Scientist: How does a nanobody grip a site made mostly of beta strands, where greasy side chains lie among charged ones and backbone groups need hydrogen-bond partners? The target is the minor tail protein of Bernalvirus, or possibly one domain of it.

Target: MSLKTFKQDPTARLDYPVDWSAYLEPGDSIATATARTDTPGDGFTVEDPVALLEDTTIVWIATNNAALGTYTVSVHIVTVAGREDERSIKIQVTEQ

Starting nanobody: DVQLVESGGGLVHPGGSLRLSCAASGRTSIISDVGWFRQAPGKDREFVAAIFWHSGLAYYADSVQGRFTISRDNDKNSVYLQMNSLKPEDTAVYYCAARVRPSVSRKAEDFDYWGRGTQVTVSS

This is the structural model for those sequences.
Amino acid sequence: MSLKTFKQDPTARLDYPVDWSAYLEPGDSIATATARTDTPGDGFTVEDPVALLEDTTIVWIATNNAALGTYTVSVHIVTVAGREDERSIKIQVTEQ
Amino acid sequence: DVQLVESGGGLVHPGGSLRLSCAASGRTSIISDVGWFRQAPGKDREFVAAIFWHSGLAYYADSVQGRFTISRDNDKNSVYLQMNSLKPEDTAVYYCAARVRPSVSRKAEDFDYWGRGTQVTVSS
Repeated sequence: MSLKTFKQDPTARLDYPVDWSAYLEPGDSIATATARTDTPGDGFTVEDPVALLEDTTIVWIATNNAALGTYTVSVHIVTVAGREDERSIKIQVTEQ
Repeated sequence: DVQLVESGGGLVHPGGSLRLSCAASGRTSIISDVGWFRQAPGKDREFVAAIFWHSGLAYYADSVQGRFTISRDNDKNSVYLQMNSLKPEDTAVYYCAARVRPSVSRKAEDFDYWGRGTQVTVSS
């Protein structure tokens, strides 16, 4: 239910892996992945493209002095078998 | 923007171990991942291993899987390659390389910054 929350400094650029191996059916794999923020704010950037390493997607997030607060980032995958799934993480932009 | 300096190369016997270091300086905040490539005489530069700068997720060429371990030290802006069970075929100049754009490509042309290389020689 609750999304995992990560802290990120307002000037940072960090990578966030999301592991899909528990959700993929045997023999299936990730074909495409995209990401977005559900909490837009000036400067808060979910970078293109989402990198794909086997069953793990890697999302780069740059905060670019975005307003302090909590941003939701959603990663969407389409599998080779045609299934779609989505997972979200929270980024708390806060001074460290 | 980014400077990379390798160290730790040398001459070892087969079956031996060696640890390479890559120190990053400059605008290290723009790095997405750091990797190691190697080039043996008469061969193309080949991917060895890479690690993502923040998360520490690592991946390897098949030829070194299980023998080499890539790691990083957050405090020192450094990446290490622990090379165990070394073989004469591992003889090469080893290059540290950094990439800005998120990618999992193993192609040398997709890395943006390069060190000067360090020689590893495994003498049979």

Colleague: It has to cover the greasy surface while satisfying the polar groups. Everything said here about structure and binding comes from computation, not measurement. Numbering runs sequentially along each chain, with no antibody scheme. Every swap is in the binder, and each variant is compared with the reference, the best design so far.

Scientist: In CDR3, P102 rests against target W60. Does binding rise after P102S?

Colleague: No, it is predicted to fall, and the complex has no reliable placement. Proline probably offers the tryptophan a nonpolar ring while bracing the loop, and serine does neither.

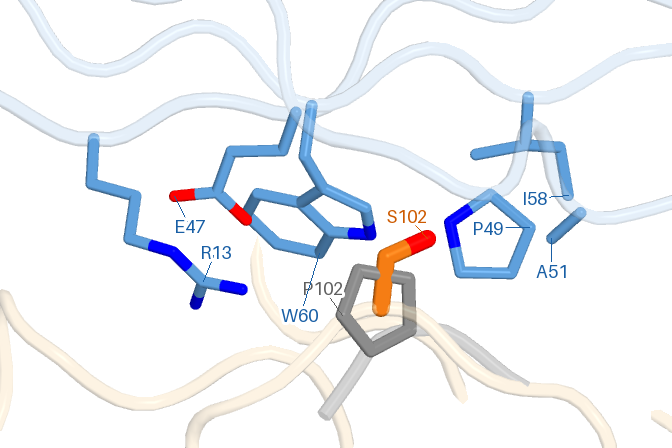
P102S near target E47, P49 and W60, with the old side chain gray, the new one orange and target residues blue. The close-ups each come from a single predicted structure, whose polar contacts are dashed; the text follows the consensus of the predictions, so the two can differ.

Scientist: Y59 in CDR2 lies against target L53. Does the Y59V variant hold on as well?

Colleague: It is predicted to hold less well, with an uncertain binding position. Valine is hydrophobic, but may be too short to cover the leucine.

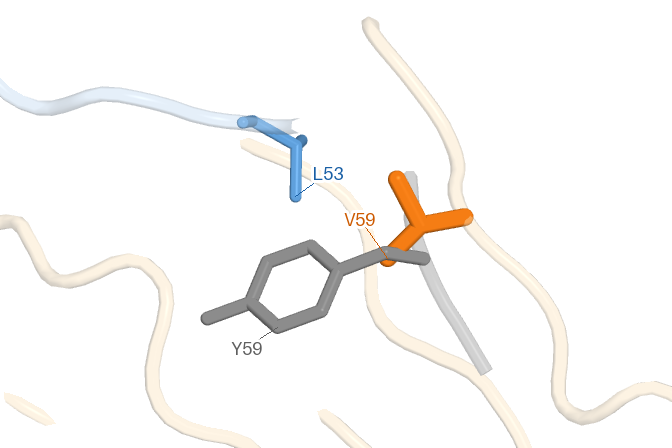
Y59V beside target L53.

Scientist: Back at the proline on target W60, would P102G tighten or loosen the grip?

Colleague: Loosen it, by prediction, and no clear arrangement emerges. Glycine removes the ring and frees the backbone, so either lost contact or lost stiffness could be responsible.

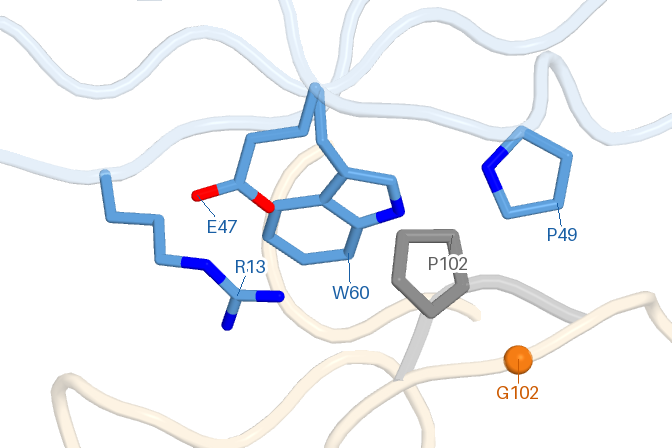
P102G laid onto the reference pose, near target E47, P49 and W60.

Scientist: L57 in CDR2 touches target L53 and I58. Any benefit from L57P?

Colleague: None, it's a predicted liability, with the docking left in doubt. Proline has less reach and no backbone NH, so it may both uncover that greasy pair and distort CDR2.

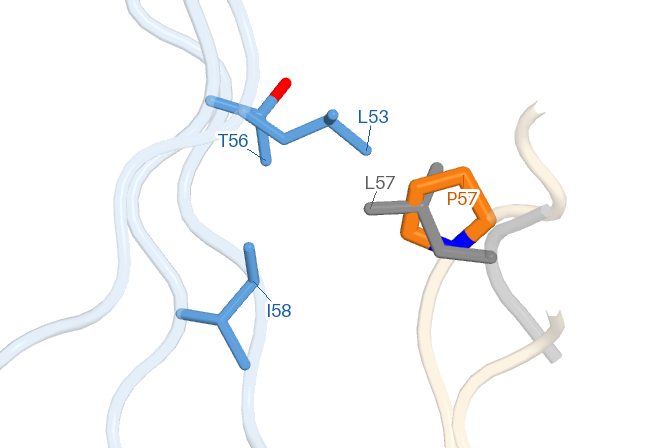
L57P laid onto the reference pose, near target L53, T56 and I58.

Scientist: Take S29L, S32T and H54Y together. In CDR1, S29 has no steady contact and S32 meets target W60. H54 in CDR2 lies along target L14, D15 and Y16, hydrogen-bonding to D15. Does the variant stick better?

Colleague: Yes, predicted binding improves, and this becomes the reference. L29 has no stable partner, and T32 stays on W60. Y54 keeps L14 and its own backbone hydrogen bond to D15, but loses histidine's other contacts. Threonine's extra methyl or tyrosine's broader ring might fit better, but the contacts don't explain the gain, and no single swap can take credit.

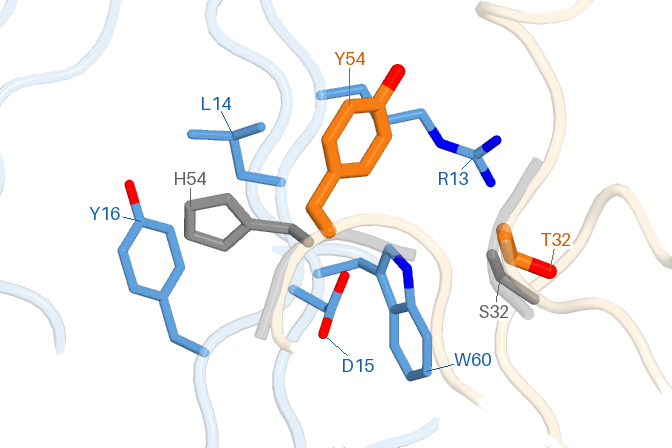
H54Y and S32T near target L14, D15, Y16 and W60.

Scientist: T32 touches target W60, F52 in CDR2 touches target I58 and W60, and Y54 meets target L14 and D15. How would you classify T32I, F52R and Y54F together?

Colleague: Strongly detrimental in the prediction, with no dependable complex. Arginine's charge on a hydrophobic patch is one suspect, but two hydroxyls disappear as well.

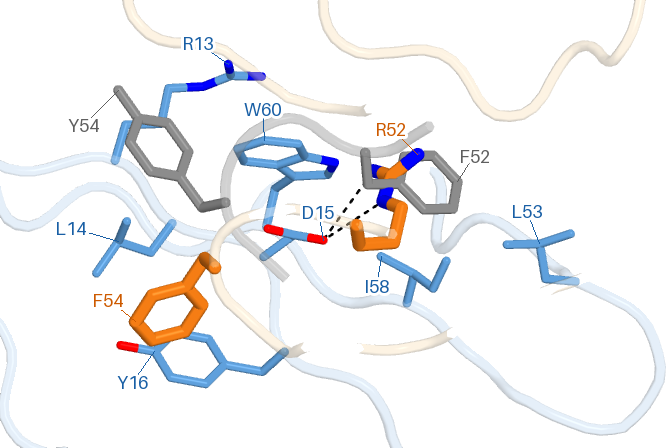
F52R and Y54F near target L14, D15, I58 and W60.

Scientist: Does binding rise with T32R alone, replacing the threonine on target W60?

Colleague: No, predicted binding falls sharply, and the nanobody finds no settled position. Arginine can stack on tryptophan, but here it may be too long, or repelled by nearby target R13.

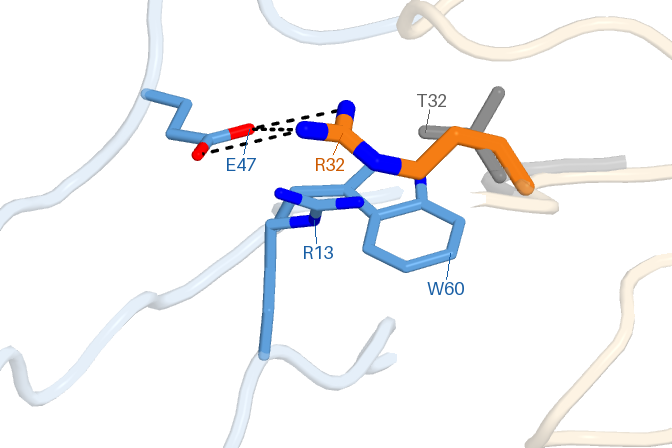
T32R near target R13, E47 and W60.

Scientist: V100 in CDR3 hydrogen-bonds through its backbone to target R13. Does V100I hold on as well?

Colleague: Even better, the prediction says, so it is the new reference. The hydrogen bond stays, and binder Y54 now also leans on target D15. Isoleucine keeps valine's branched shape and adds a carbon, which may settle the loops, since it gains no target contact itself.

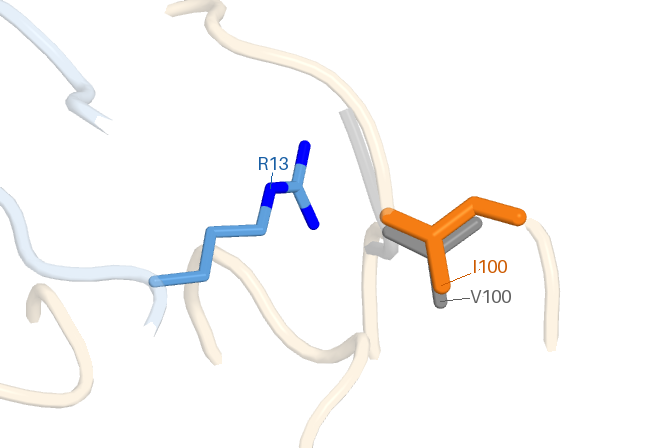
V100I beside target R13.

Scientist: S103 in CDR3 only grazes target A51 and W60. Would S103V tighten or loosen things?

Colleague: The modelled grip loosens. V103 brushes only A51, while binder V104 picks up target L53. Those contacts don't account for the decline, though a branched residue may suit this bend less well than serine.

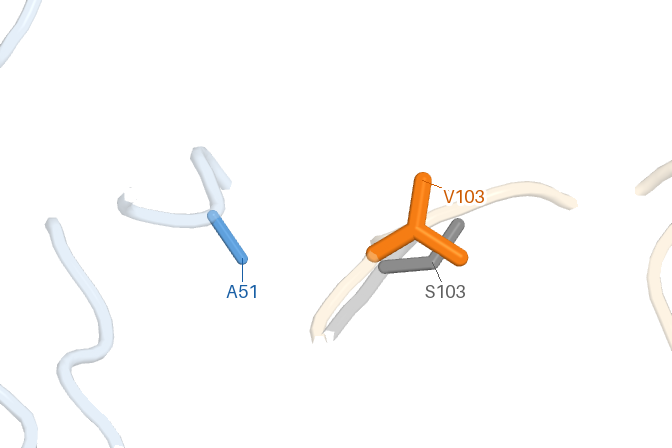
S103V beside target A51.

Scientist: A58 in CDR2 is just within reach of target L53. Any benefit from A58L?

Colleague: None, it's a large predicted liability. The leucine finds no steady partner, and binder Y54 loses its packing against target D15. The extra bulk may shift CDR2 without covering any target surface.

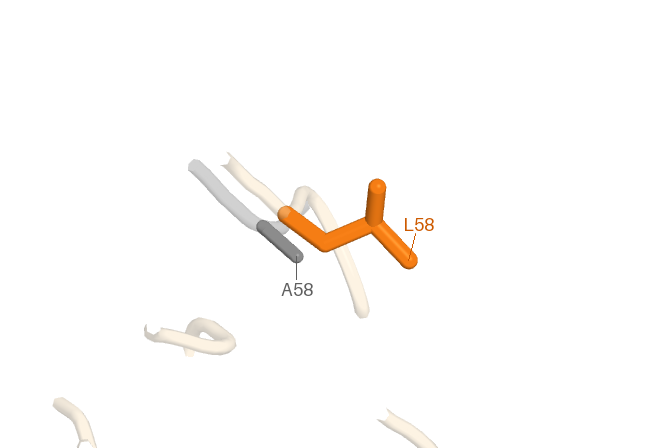
A58L, with no target residue close enough to be drawn.

Scientist: Returning to the tyrosine on target L53, does Y59K make the binder stick better?

Colleague: No, predicted binding is much worse, with no trustworthy placement. Lysine has length, but it is flexible and charged. Taken with the valine result, this suggests L53 prefers a broad ring.

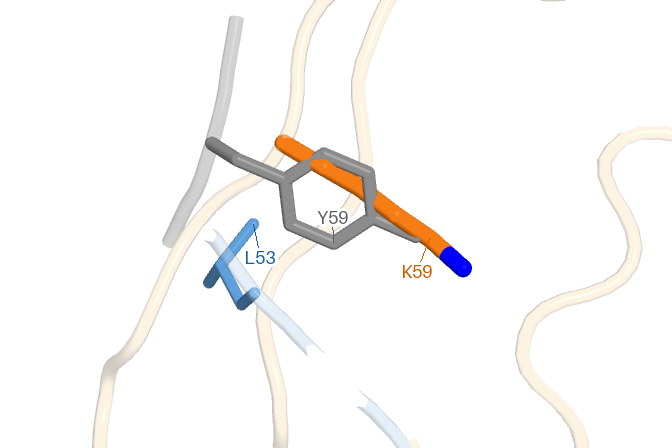
Y59K beside target L53.

Scientist: Y54 lies on target L14 and D15, P102 on target W60, and V104 in CDR3 on target L52. How do Y54N, P102N and V104R rate together?

Colleague: As highly detrimental to predicted affinity, leaving the binding mode unresolved. All three put polar groups where nonpolar surfaces meet. Losing the proline hurts in other variants, but its share here is unknown.

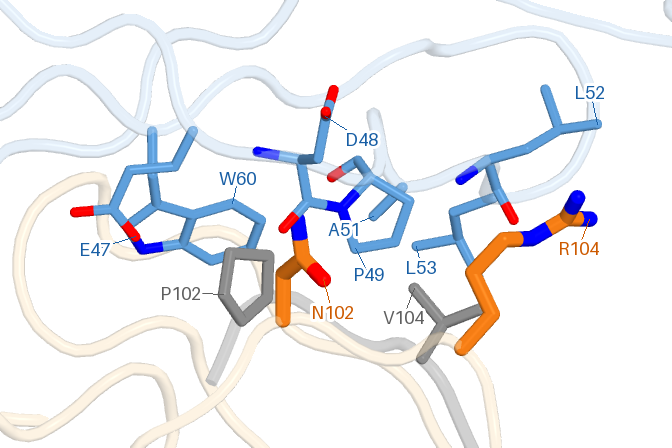
P102N and V104R laid onto the reference pose, near target A51, L52, L53 and W60.

Scientist: I30 in CDR1 makes a backbone hydrogen bond to target R13. F52 covers target I58 and W60, and binder W53 skims target D15. Does binding rise after I30S, F52W and W53L?

Colleague: No, it drops steeply in the prediction, and no convincing complex forms. Tryptophan may crowd position 52, or the smaller residues at 30 and 53 may undermine the loops. These effects can't be separated.

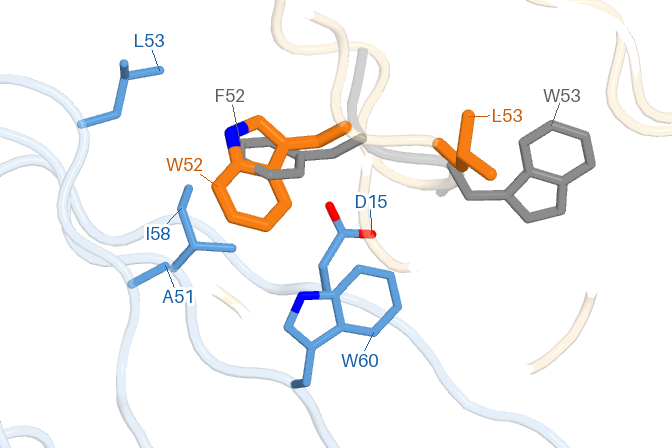
F52W and W53L near target D15, I58 and W60.

Scientist: L29 and CDR3's R101 now lightly brush target R13, as A58 does target L53. Does a variant with L29Y, A58D and R101Q hold on as well?

Colleague: Far less well, by prediction, and its position is uncertain. Aspartate brings charge near a leucine, but any of the swaps could matter. Residues with little target contact may still shape the loops.

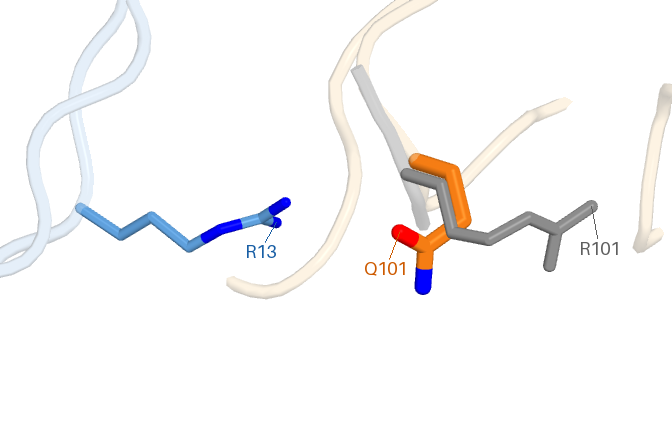
R101Q beside target R13.

Scientist: Would F52L, replacing the ring on target I58 and W60, tighten or loosen the grip?

Colleague: It is predicted to tighten it, and the variant becomes the reference. The leucine keeps both contacts and adds target D15. Binder L57 also gains target P17, P102 gains target E47, and V104 gains target A51. A smaller, more adaptable hydrophobic side chain probably lets both CDR2 and CDR3 sit closer.

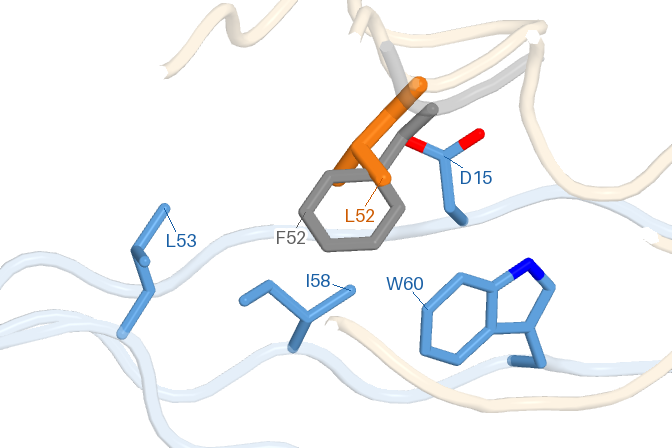
F52L near target D15, L53, I58 and W60.

Scientist: Y54 rests on target L14 and D15, with a backbone hydrogen bond to D15. Any benefit from Y54I?

Colleague: No, it carries a predicted cost. Isoleucine keeps L14 and the hydrogen bond but no longer lies against D15. Tyrosine's flat ring likely covers this strand better.

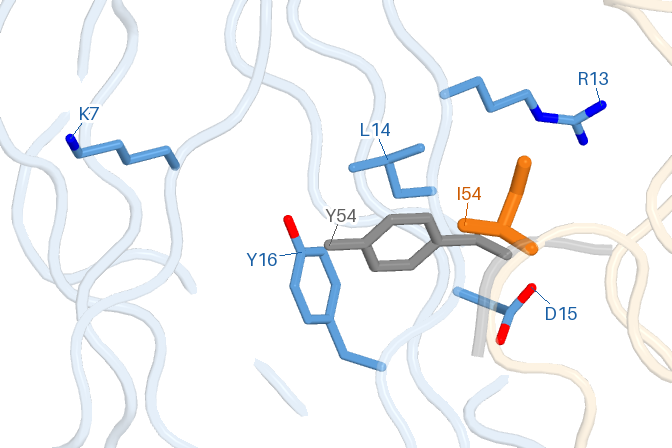
Y54I near target L14, D15 and Y16.

Scientist: T32 meets target W60, Y54 target L14 and D15, and Y59 target L53. Do T32E, Y54M and Y59N together improve sticking?

Colleague: No, predicted binding is far weaker, with no credible docking. Two rings go and a charge arrives beside W60. That agrees with the single swaps at these positions, without showing which change matters most.

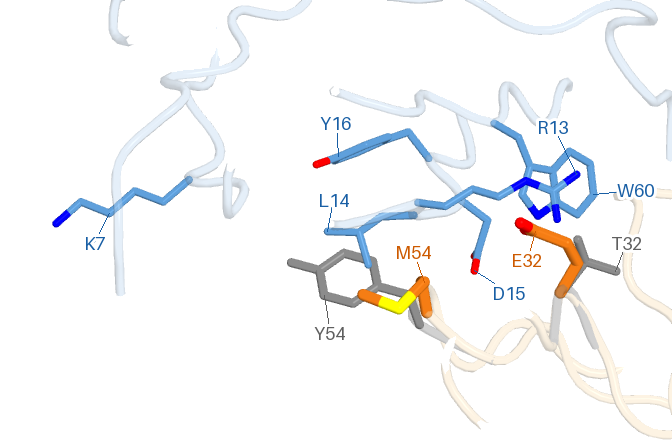
Y54M and T32E laid onto the reference pose, near target L14, D15 and W60.

Scientist: Which design comes out best overall?

Colleague: The one carrying S29L, S32T, H54Y, V100I and F52L. Its predicted binding is far better than that of the start, though the modelled interface is only moderately confident.

Final design: DVQLVESGGGLVHPGGSLRLSCAASGRTLIITDVGWFRQAPGKDREFVAAILWYSGLAYYADSVQGRFTISRDNDKNSVYLQMNSLKPEDTAVYYCAARIRPSVSRKAEDFDYWGRGTQVTVSS

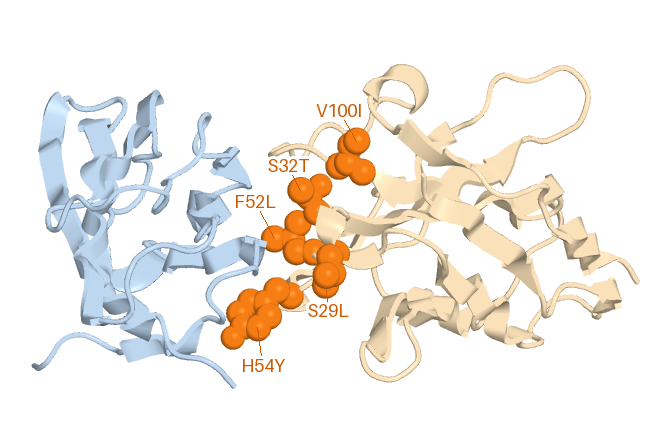
The final complex, with the target pale blue, the binder pale orange and side chains that differ from the start as orange spheres.

Scientist: So what does this target want from a binder?

Colleague: The predictions favor hydrogen bonds along one stretch and closely fitted nonpolar cover beside it. The backbones of binder I30 and I100 bond to target R13, and those of Y54 and S55 to target D15, with S55 adding a side-chain bond. Isoleucine does better than valine at 100, and tyrosine better than isoleucine at 54.

Around target W60, they favor a small neutral residue at binder position 32, leucine over phenylalanine at 52, and proline at 102. Binder L57 spans target P17, L53 and I58, tyrosine at 59 covers target L53, and V104 meets target A51.

They argue against charge at 32 or 59, shrinking the side chain at 59 or 102, and proline at 57. Binder positions 58 and 103 hardly reach the target, yet added hydrophobic bulk lowers predicted binding at both, so they are best kept small.